Side-chain replacements in a minibinder against a CoA-binding domain-containing protein

The site on this CoA-binding domain-containing protein posed a mixed chemical problem. Its largely helical surface set acidic side chains and lysines beside tyrosines and a methionine, so a binder had to cover greasy groups while leaving charged ones paired or solvated. Every structure and binding outcome described here came from computational prediction, and none was measured.

The target sequence was: MATQDEADKTAYEILSKYHVIAVVGCSRNEGKPSHDVPEYMQSAGYKIVPVNPSADTILGEKAYKSLLDIKFPVDVVDVFRPSPETPEIARQAVQIKAKVLWLQEGIFNDEAKKIAEDNGLLFIMNRCMMKEHYKLF

The 67-residue starting binder was: NAQLEAHVRFMLRYFKRVSKGNPEMEAEYRKRAVIVRALLAGPDPSRENLEEARSILREAFKKFFDQ

In silico complex, binder last:
Amino acid sequence: MATQDEADKTAYEILSKYHVIAVVGCSRNEGKPSHDVPEYMQSAGYKIVPVNPSADTILGEKAYKSLLDIKFPVDVVDVFRPSPETPEIARQAVQIKAKVLWLQEGIFNDEAKKIAEDNGLLFIMNRCMMKEHYKLF
Amino acid sequence: NAQLEAHVRFMLRYFKRVSKGNPEMEAEYRKRAVIVRALLAGPDPSRENLEEARSILREAFKKFFDQ
Repeated sequence: MATQDEADKTAYEILSKYHVIAVVGCSRNEGKPSHDVPEYMQSAGYKIVPVNPSADTILGEKAYKSLLDIKFPVDVVDVFRPSPETPEIARQAVQIKAKVLWLQEGIFNDEAKKIAEDNGLLFIMNRCMMKEHYKLF
Repeated sequence: NAQLEAHVRFMLRYFKRVSKGNPEMEAEYRKRAVIVRALLAGPDPSRENLEEARSILREAFKKFFDQ
């Protein structure tokens, strides 16, 4: 597990280098972190690719039913789903050749971490991407 | 400037929303919103004004949301 300083360095590296973010569990509902955090990142210039099987459009972007349906390169898989679901999401992130798996605030999973890191992905858990961005940029 | 403007307007809107129910945050929102709206006035705010507005809102975010 990375130390606090190492996690901050990893977050900065990710947000500096990568700009295409698939958001698993993205919500249409303003006020939920799973809507507001991606909206913040989109407003900051990142490309948001929503993943939500129950919606056609989120944040003005086509929503995909699964990560596997995205047919263009994705840099970051950003996760707003319950911790037990995250190992499967990690496997899909590896399958689509993402570079990063980021589990949002309150989401922890050591199996997901192992899957991501064993396959060369940068990994963050239990951190809000929006908070990291405005602290660092 | 369109991307930066959208970002600043999102930050202002978000600060308003999360300040509801917290008197200290509401007072800070009201004070900063007056300044930010002045910086955004007109049809095409300058990059300098947009950067200043972002700085004001970023400072507020750090003060209230970084725990």

Each mutant was made from the best design so far, the incumbent, and compared with it. Residue names such as Y40 refer to the target unless marked as the binder's, and all replacements were in the binder.

1. The replacement was F to S at position 10, in helix 1, where the phenyl ring lay against E39, Y40 and S43. The mutant was a far poorer predicted binder and could not be placed reliably on the target. Serine probably left too little side chain to cover this stretch of target helix.

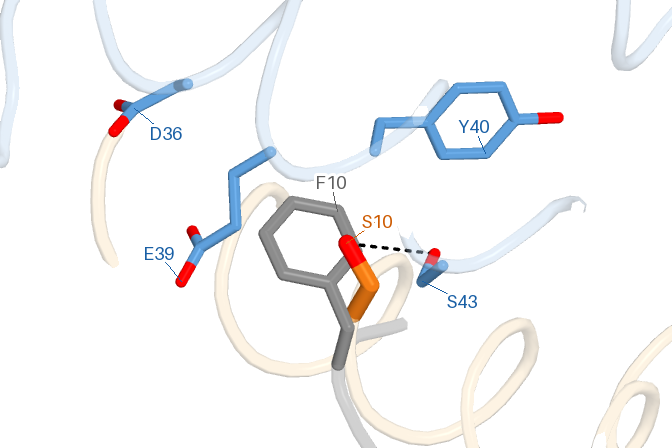
F to S at position 10, with the old side chain in gray, the new one in orange, and target D36, E39, Y40 and S43 in blue. Here and below, any dashes link polar atoms that lie close in one sampled model; only those that persist from model to model count as bonds in the text.

2. This mutant combined H to Q at position 7, K to L at position 62 and F to V at position 65. The histidine had touched Y40, S43 and A44 and hydrogen-bonded to S43; the lysine had touched Y134 and K135, and the phenylalanine Y134. It scored level with the incumbent and was not kept. Glutamine hydrogen-bonded to Y40 and stayed against S43, leucine kept the lysine's partners, and valine only grazed Y134. Gains and losses may have cancelled.

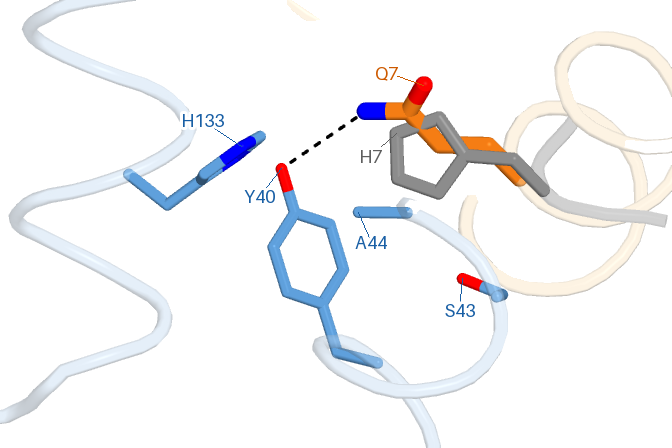
H to Q at position 7, beside target Y40, S43, A44 and H133.

3. F to L at position 61 changed a helix 3 residue that rested on Y134. The mutant was predicted to bind more weakly. Leucine still reached Y134, and binder F65 gained contact with K131, but a branched side chain probably matched the tyrosine less well than a broad ring.

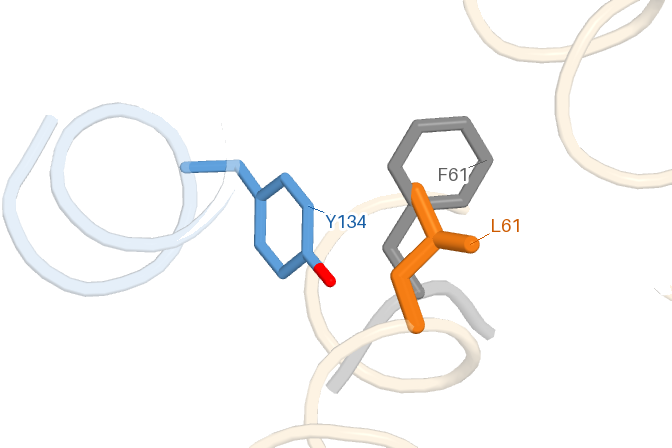
F to L at position 61, beside target Y134.

4. H to W at position 7 enlarged the ring that contacted Y40, S43 and A44. This scored below the incumbent. Tryptophan hydrogen-bonded to Y40 and lay against Y40 and A44, but lost S43 altogether. Since glutamine had kept some hold on S43, that loss, or the added bulk, may have been responsible.

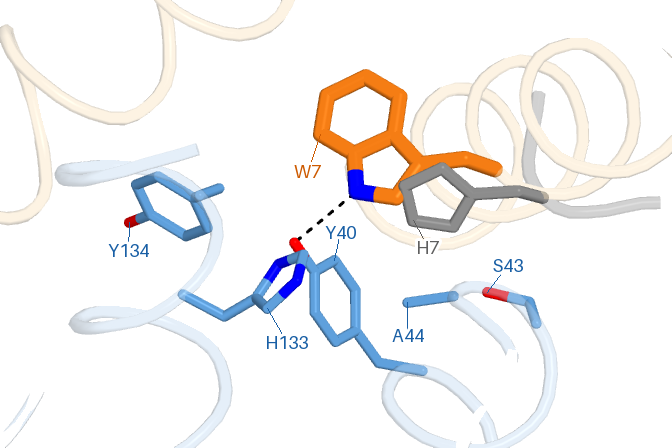
H to W at position 7, with target Y40, S43, A44, H133 and Y134.

5. E to A at position 28 altered a helix 2 residue with no persistent target contact. The mutant was a better predicted binder and became the incumbent. Alanine made no lasting contact either, and binder K62 lost its contact with K135, so the interface did not explain the gain. Alanine's preference for helices might have helped the fold.

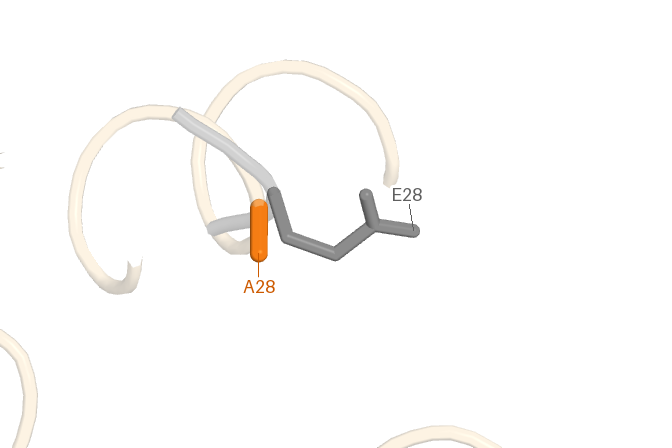
E to A at position 28, with no target residue near enough to be drawn.

6. D to Y at position 66 replaced a loop residue that touched Y134 and hydrogen-bonded to it. Predicted binding was essentially unchanged, and the aspartate stayed. Tyrosine spread across K131, Y134 and K135 and hydrogen-bonded to K135, a wider footprint that brought no evident benefit.

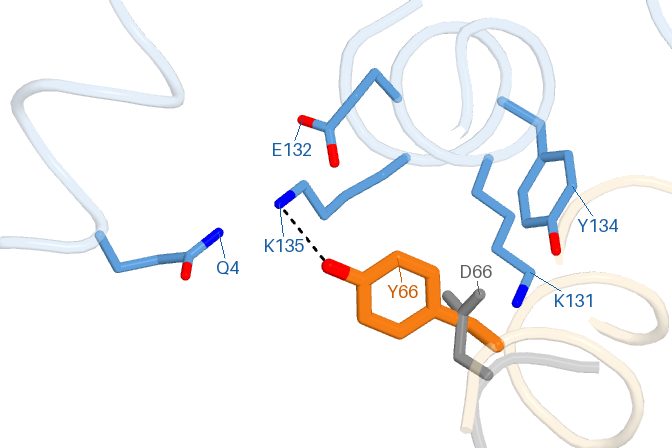
D to Y at position 66, near target K131, E132, Y134 and K135.

7. F to S at position 10 came with R to K at position 58 and D to E at position 66. The phenylalanine had covered E39, Y40 and S43, the arginine had hydrogen-bonded to the backbone of Y134, K135 and F137, and the aspartate had engaged Y134. The mutant scored far below the incumbent, with no trustworthy binding geometry. The serine had been very costly alone, so the two conservative replacements could not be judged.

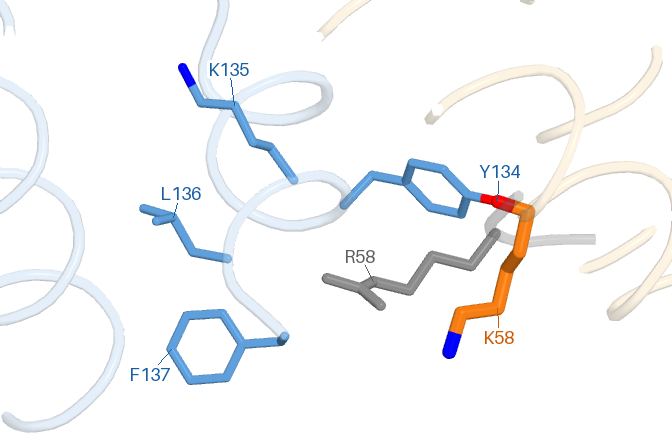
R to K at position 58, with target Y134, K135, L136 and F137.

8. The replacements were R to H at position 17, R to M at position 58 and F to G at position 65. Binder R17 had formed salt bridges with E30, D36 and E39, binder R58 had held the target's C-terminal backbone, and the phenylalanine had brushed K131 and Y134. Predicted binding was far weaker, and the complex was too uncertain to read contacts from. Lost charge pairing, lost hydrogen bonds and a helix-loosening glycine were all plausible causes, but none was isolated.

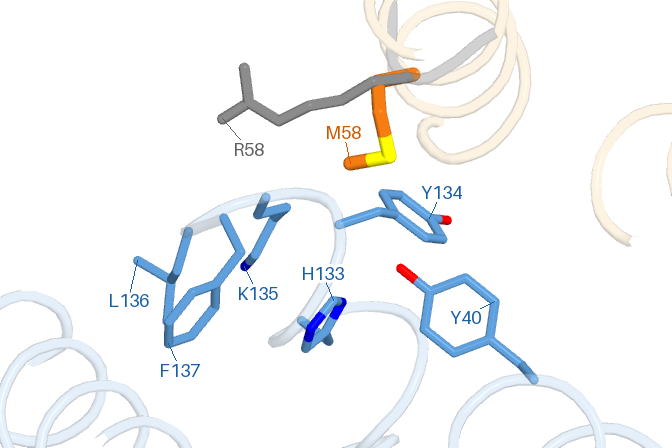
R to M at position 58, overlaid on the incumbent's pose, near target Y134, K135 and F137.

9. F to H at position 65 changed the ring that lightly touched K131 and Y134. The result was a far poorer predicted binder. Histidine nevertheless sat against both residues and hydrogen-bonded to Y134, so the contacts did not account for the drop. As valine had been tolerated in mutant 2, the position may have needed nonpolar character more than a ring.

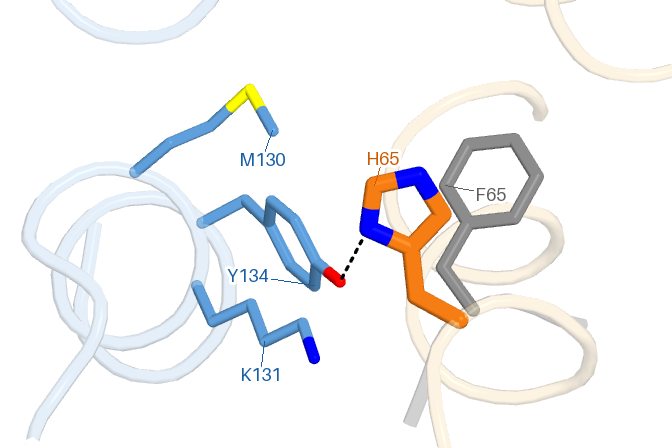
F to H at position 65, beside target M130, K131 and Y134.

10. This mutant carried E to A at position 48, F to D at position 61 and D to T at position 66. The glutamate had no regular target partner, while the other two residues met Y134. It scored far below the incumbent, and no dependable arrangement of the complex emerged. A carboxylate at position 61 was the likeliest cause, since even leucine had cost something there, though the other replacements could have contributed.

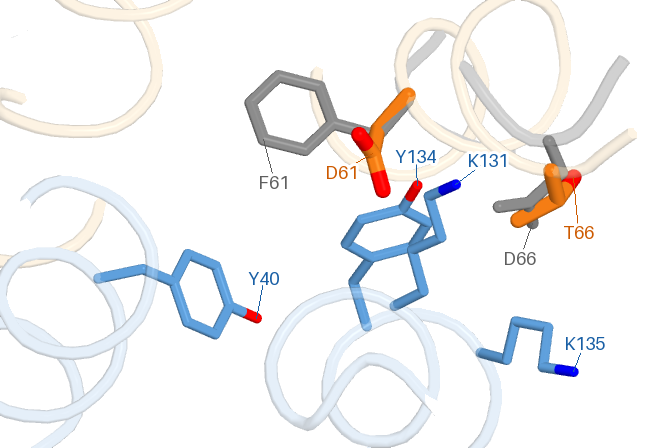
F to D at position 61 and D to T at position 66, overlaid on the incumbent's pose, with target Y40, K131, Y134 and K135.

11. Y to R at position 14 exchanged a helix 1 ring that lay on D36 and M130. The mutant was predicted to bind far more weakly. Arginine formed a salt bridge with D36 and still touched M130, but binder R17 lost its packing and salt bridge with E30. The new charge may have displaced its neighbor while substituting poorly for the ring's flat surface.

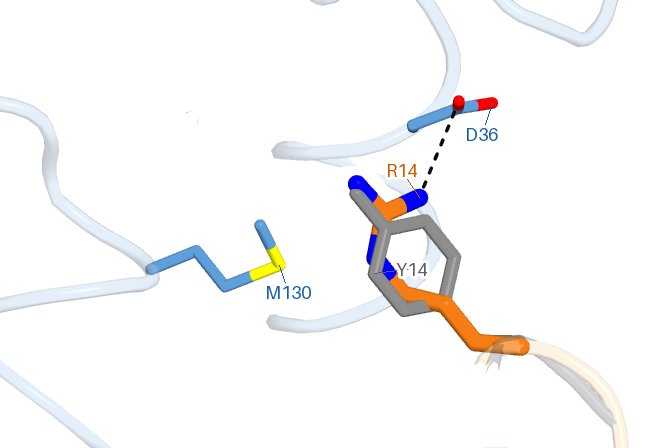
Y to R at position 14, beside target D36 and M130.

12. Q to N at position 3 shortened a side chain that hydrogen-bonded to the S43 backbone and touched G45. The mutant scored about even with the incumbent, which was retained. Asparagine only skimmed S43, suggesting that the glutamine's contacts had contributed little.

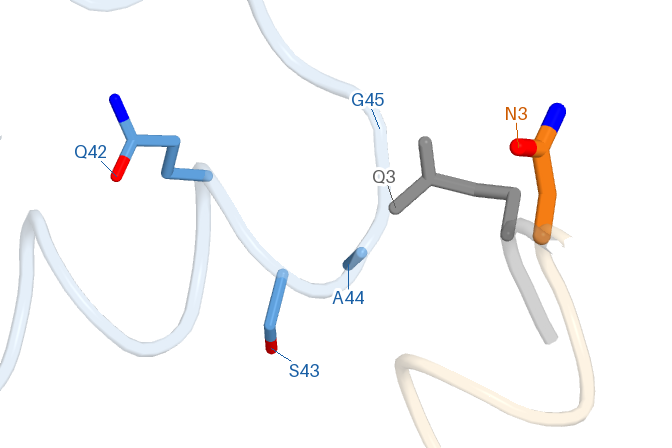
Q to N at position 3, with target Q42, S43, A44 and G45.

13. K to R at position 20, I to K at position 35 and K to I at position 62 were made together. Of the old residues, only the lysine at 62 had a consistent target contact, with Y134. The mutant was predicted to bind more tightly, and all three were carried forward. Isoleucine lay against both Y134 and K135, positions 20 and 35 still lacked steady partners, and binder R58 stopped packing against F137. Added nonpolar contact may have helped, but leucine had touched the same pair in mutant 2 without a net gain, and no single replacement could be credited.

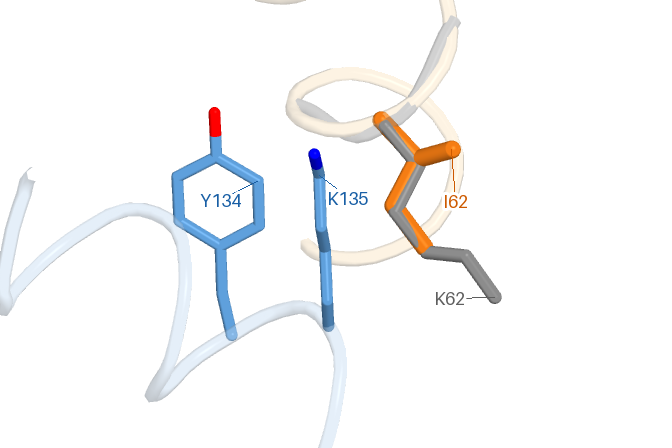
K to I at position 62, beside target Y134 and K135.

14. M to Q at position 11 changed a helix 1 residue in glancing contact with Y40. This gave a poorer predicted binder. Glutamine touched Y40 just as faintly, leaving the contacts uninformative. A polar amide may have suited the local packing less well than methionine.

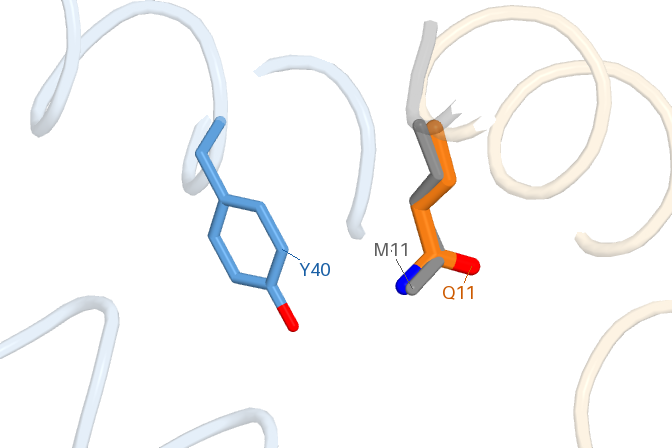
M to Q at position 11, near target Y40.

15. A to I at position 6 enlarged a helix 1 residue that scarcely reached S43. The mutant scored above the incumbent and replaced it. Isoleucine settled against S43, probably filling space that the methyl group had left open.

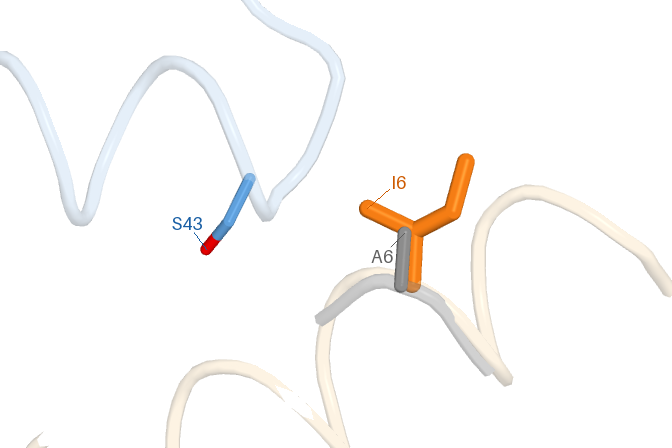
A to I at position 6, beside target S43.

16. F to W at position 10 expanded the ring over E39, Y40 and S43. Predicted binding was about the same, so phenylalanine remained. Tryptophan kept those partners, reached M130 and hydrogen-bonded to E39, while binder F61 lost contact with Y40. Either aromatic seemed adequate, with the larger perhaps gaining surface at the other ring's expense.

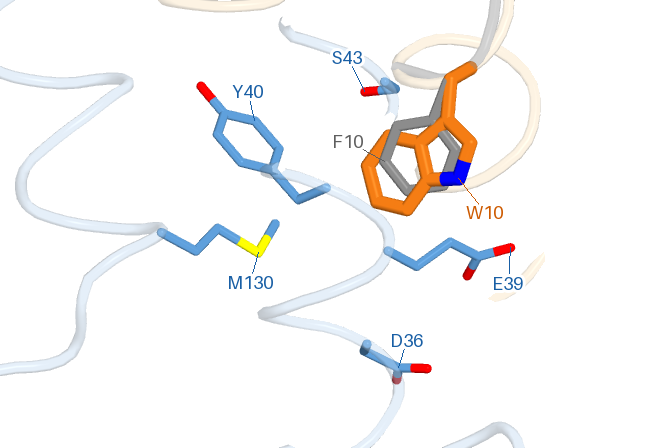
F to W at position 10, with target D36, E39, Y40, S43 and M130.

17. S to A at position 55 accompanied F to D at position 61 and D to T at position 66. In this incumbent the serine had no stable target contact, the phenylalanine touched Y40, M130 and Y134, and the aspartate formed a salt bridge with K135. The mutant was a far poorer predicted binder. The new aspartate hardly reached Y134, threonine leaned on Y134 instead of K135, and binder R58 and I62 both lost their hold on K135. As in mutant 10, a charge in a nonpolar patch was the probable cause, although it was never separated from the threonine.

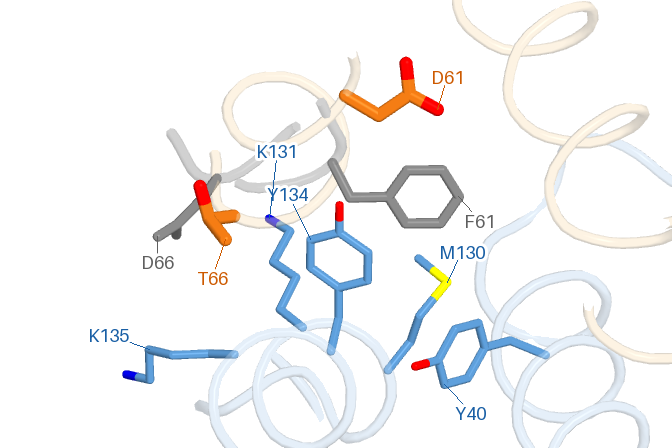
F to D at position 61 and D to T at position 66, with target Y40, M130, K131, Y134 and K135.

18. H to G at position 7 removed the side chain that lay against Y40, S43 and A44. The mutant was predicted to bind more weakly. Glycine made only marginal contact with S43, binder F61 lost Y40, and binder R58 lost its hydrogen bond to F137 while gaining packing on Y134. The vacated space and a more flexible helix probably both mattered.

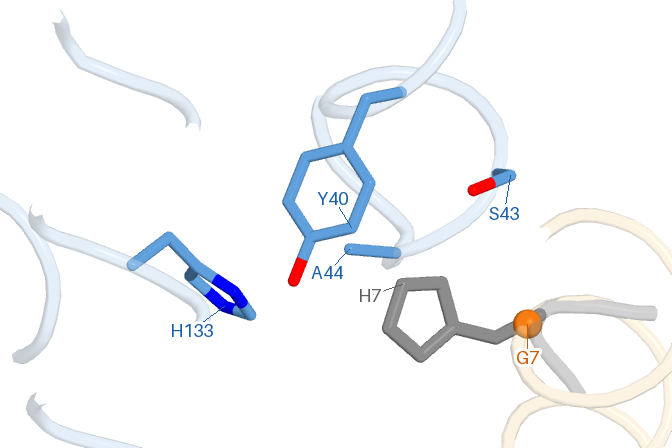
H to G at position 7, beside target Y40, S43, A44 and H133.

The best design was mutant 15, which scored far above the start and had a confidently predicted interface. It carried A to I at position 6, K to R at position 20, E to A at position 28, I to K at position 35 and K to I at position 62.

Its sequence was: NAQLEIHVRFMLRYFKRVSRGNPEMEAAYRKRAVKVRALLAGPDPSRENLEEARSILREAFIKFFDQ

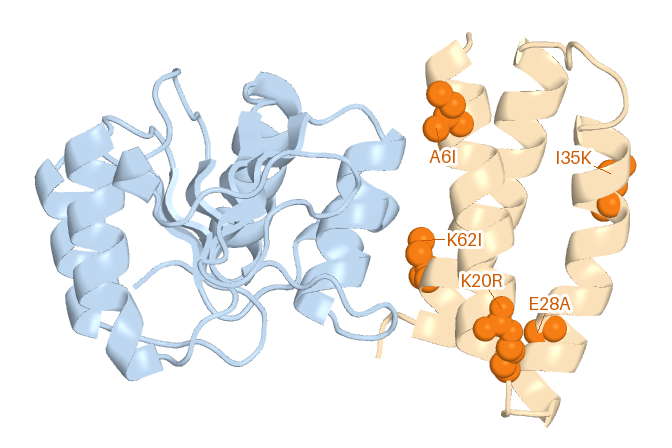
The final complex, with the target in pale blue, the binder in pale orange, and side chains that differ from the start as orange spheres.

Overall, the predictions favored an aromatic center supplied by binder helices 1 and 3: F or W at position 10 over E39, Y40 and S43, Y at position 14 against D36 and M130, and F at position 61 against Y40, M130 and Y134. Near S43 they favored isoleucine at position 6 and a medium-sized polar residue, histidine or perhaps glutamine, at position 7. Around this center, arginine at position 17 paired with the acidic patch, arginines at positions 54 and 58 hydrogen-bonded to the target's C-terminal backbone, and isoleucine at position 62 covered Y134 and K135, although none of these was tested alone. Positions 3 and 66 tolerated the single replacements tried, and alanine was preferred at position 28 despite having no steady target contact.

The predictions disfavored trading the central rings for small, aliphatic or charged side chains, placing glycine or tryptophan at position 7, and making positions 11 or 65 more polar. A new hydrogen bond or salt bridge was not enough by itself to give a better predicted binder.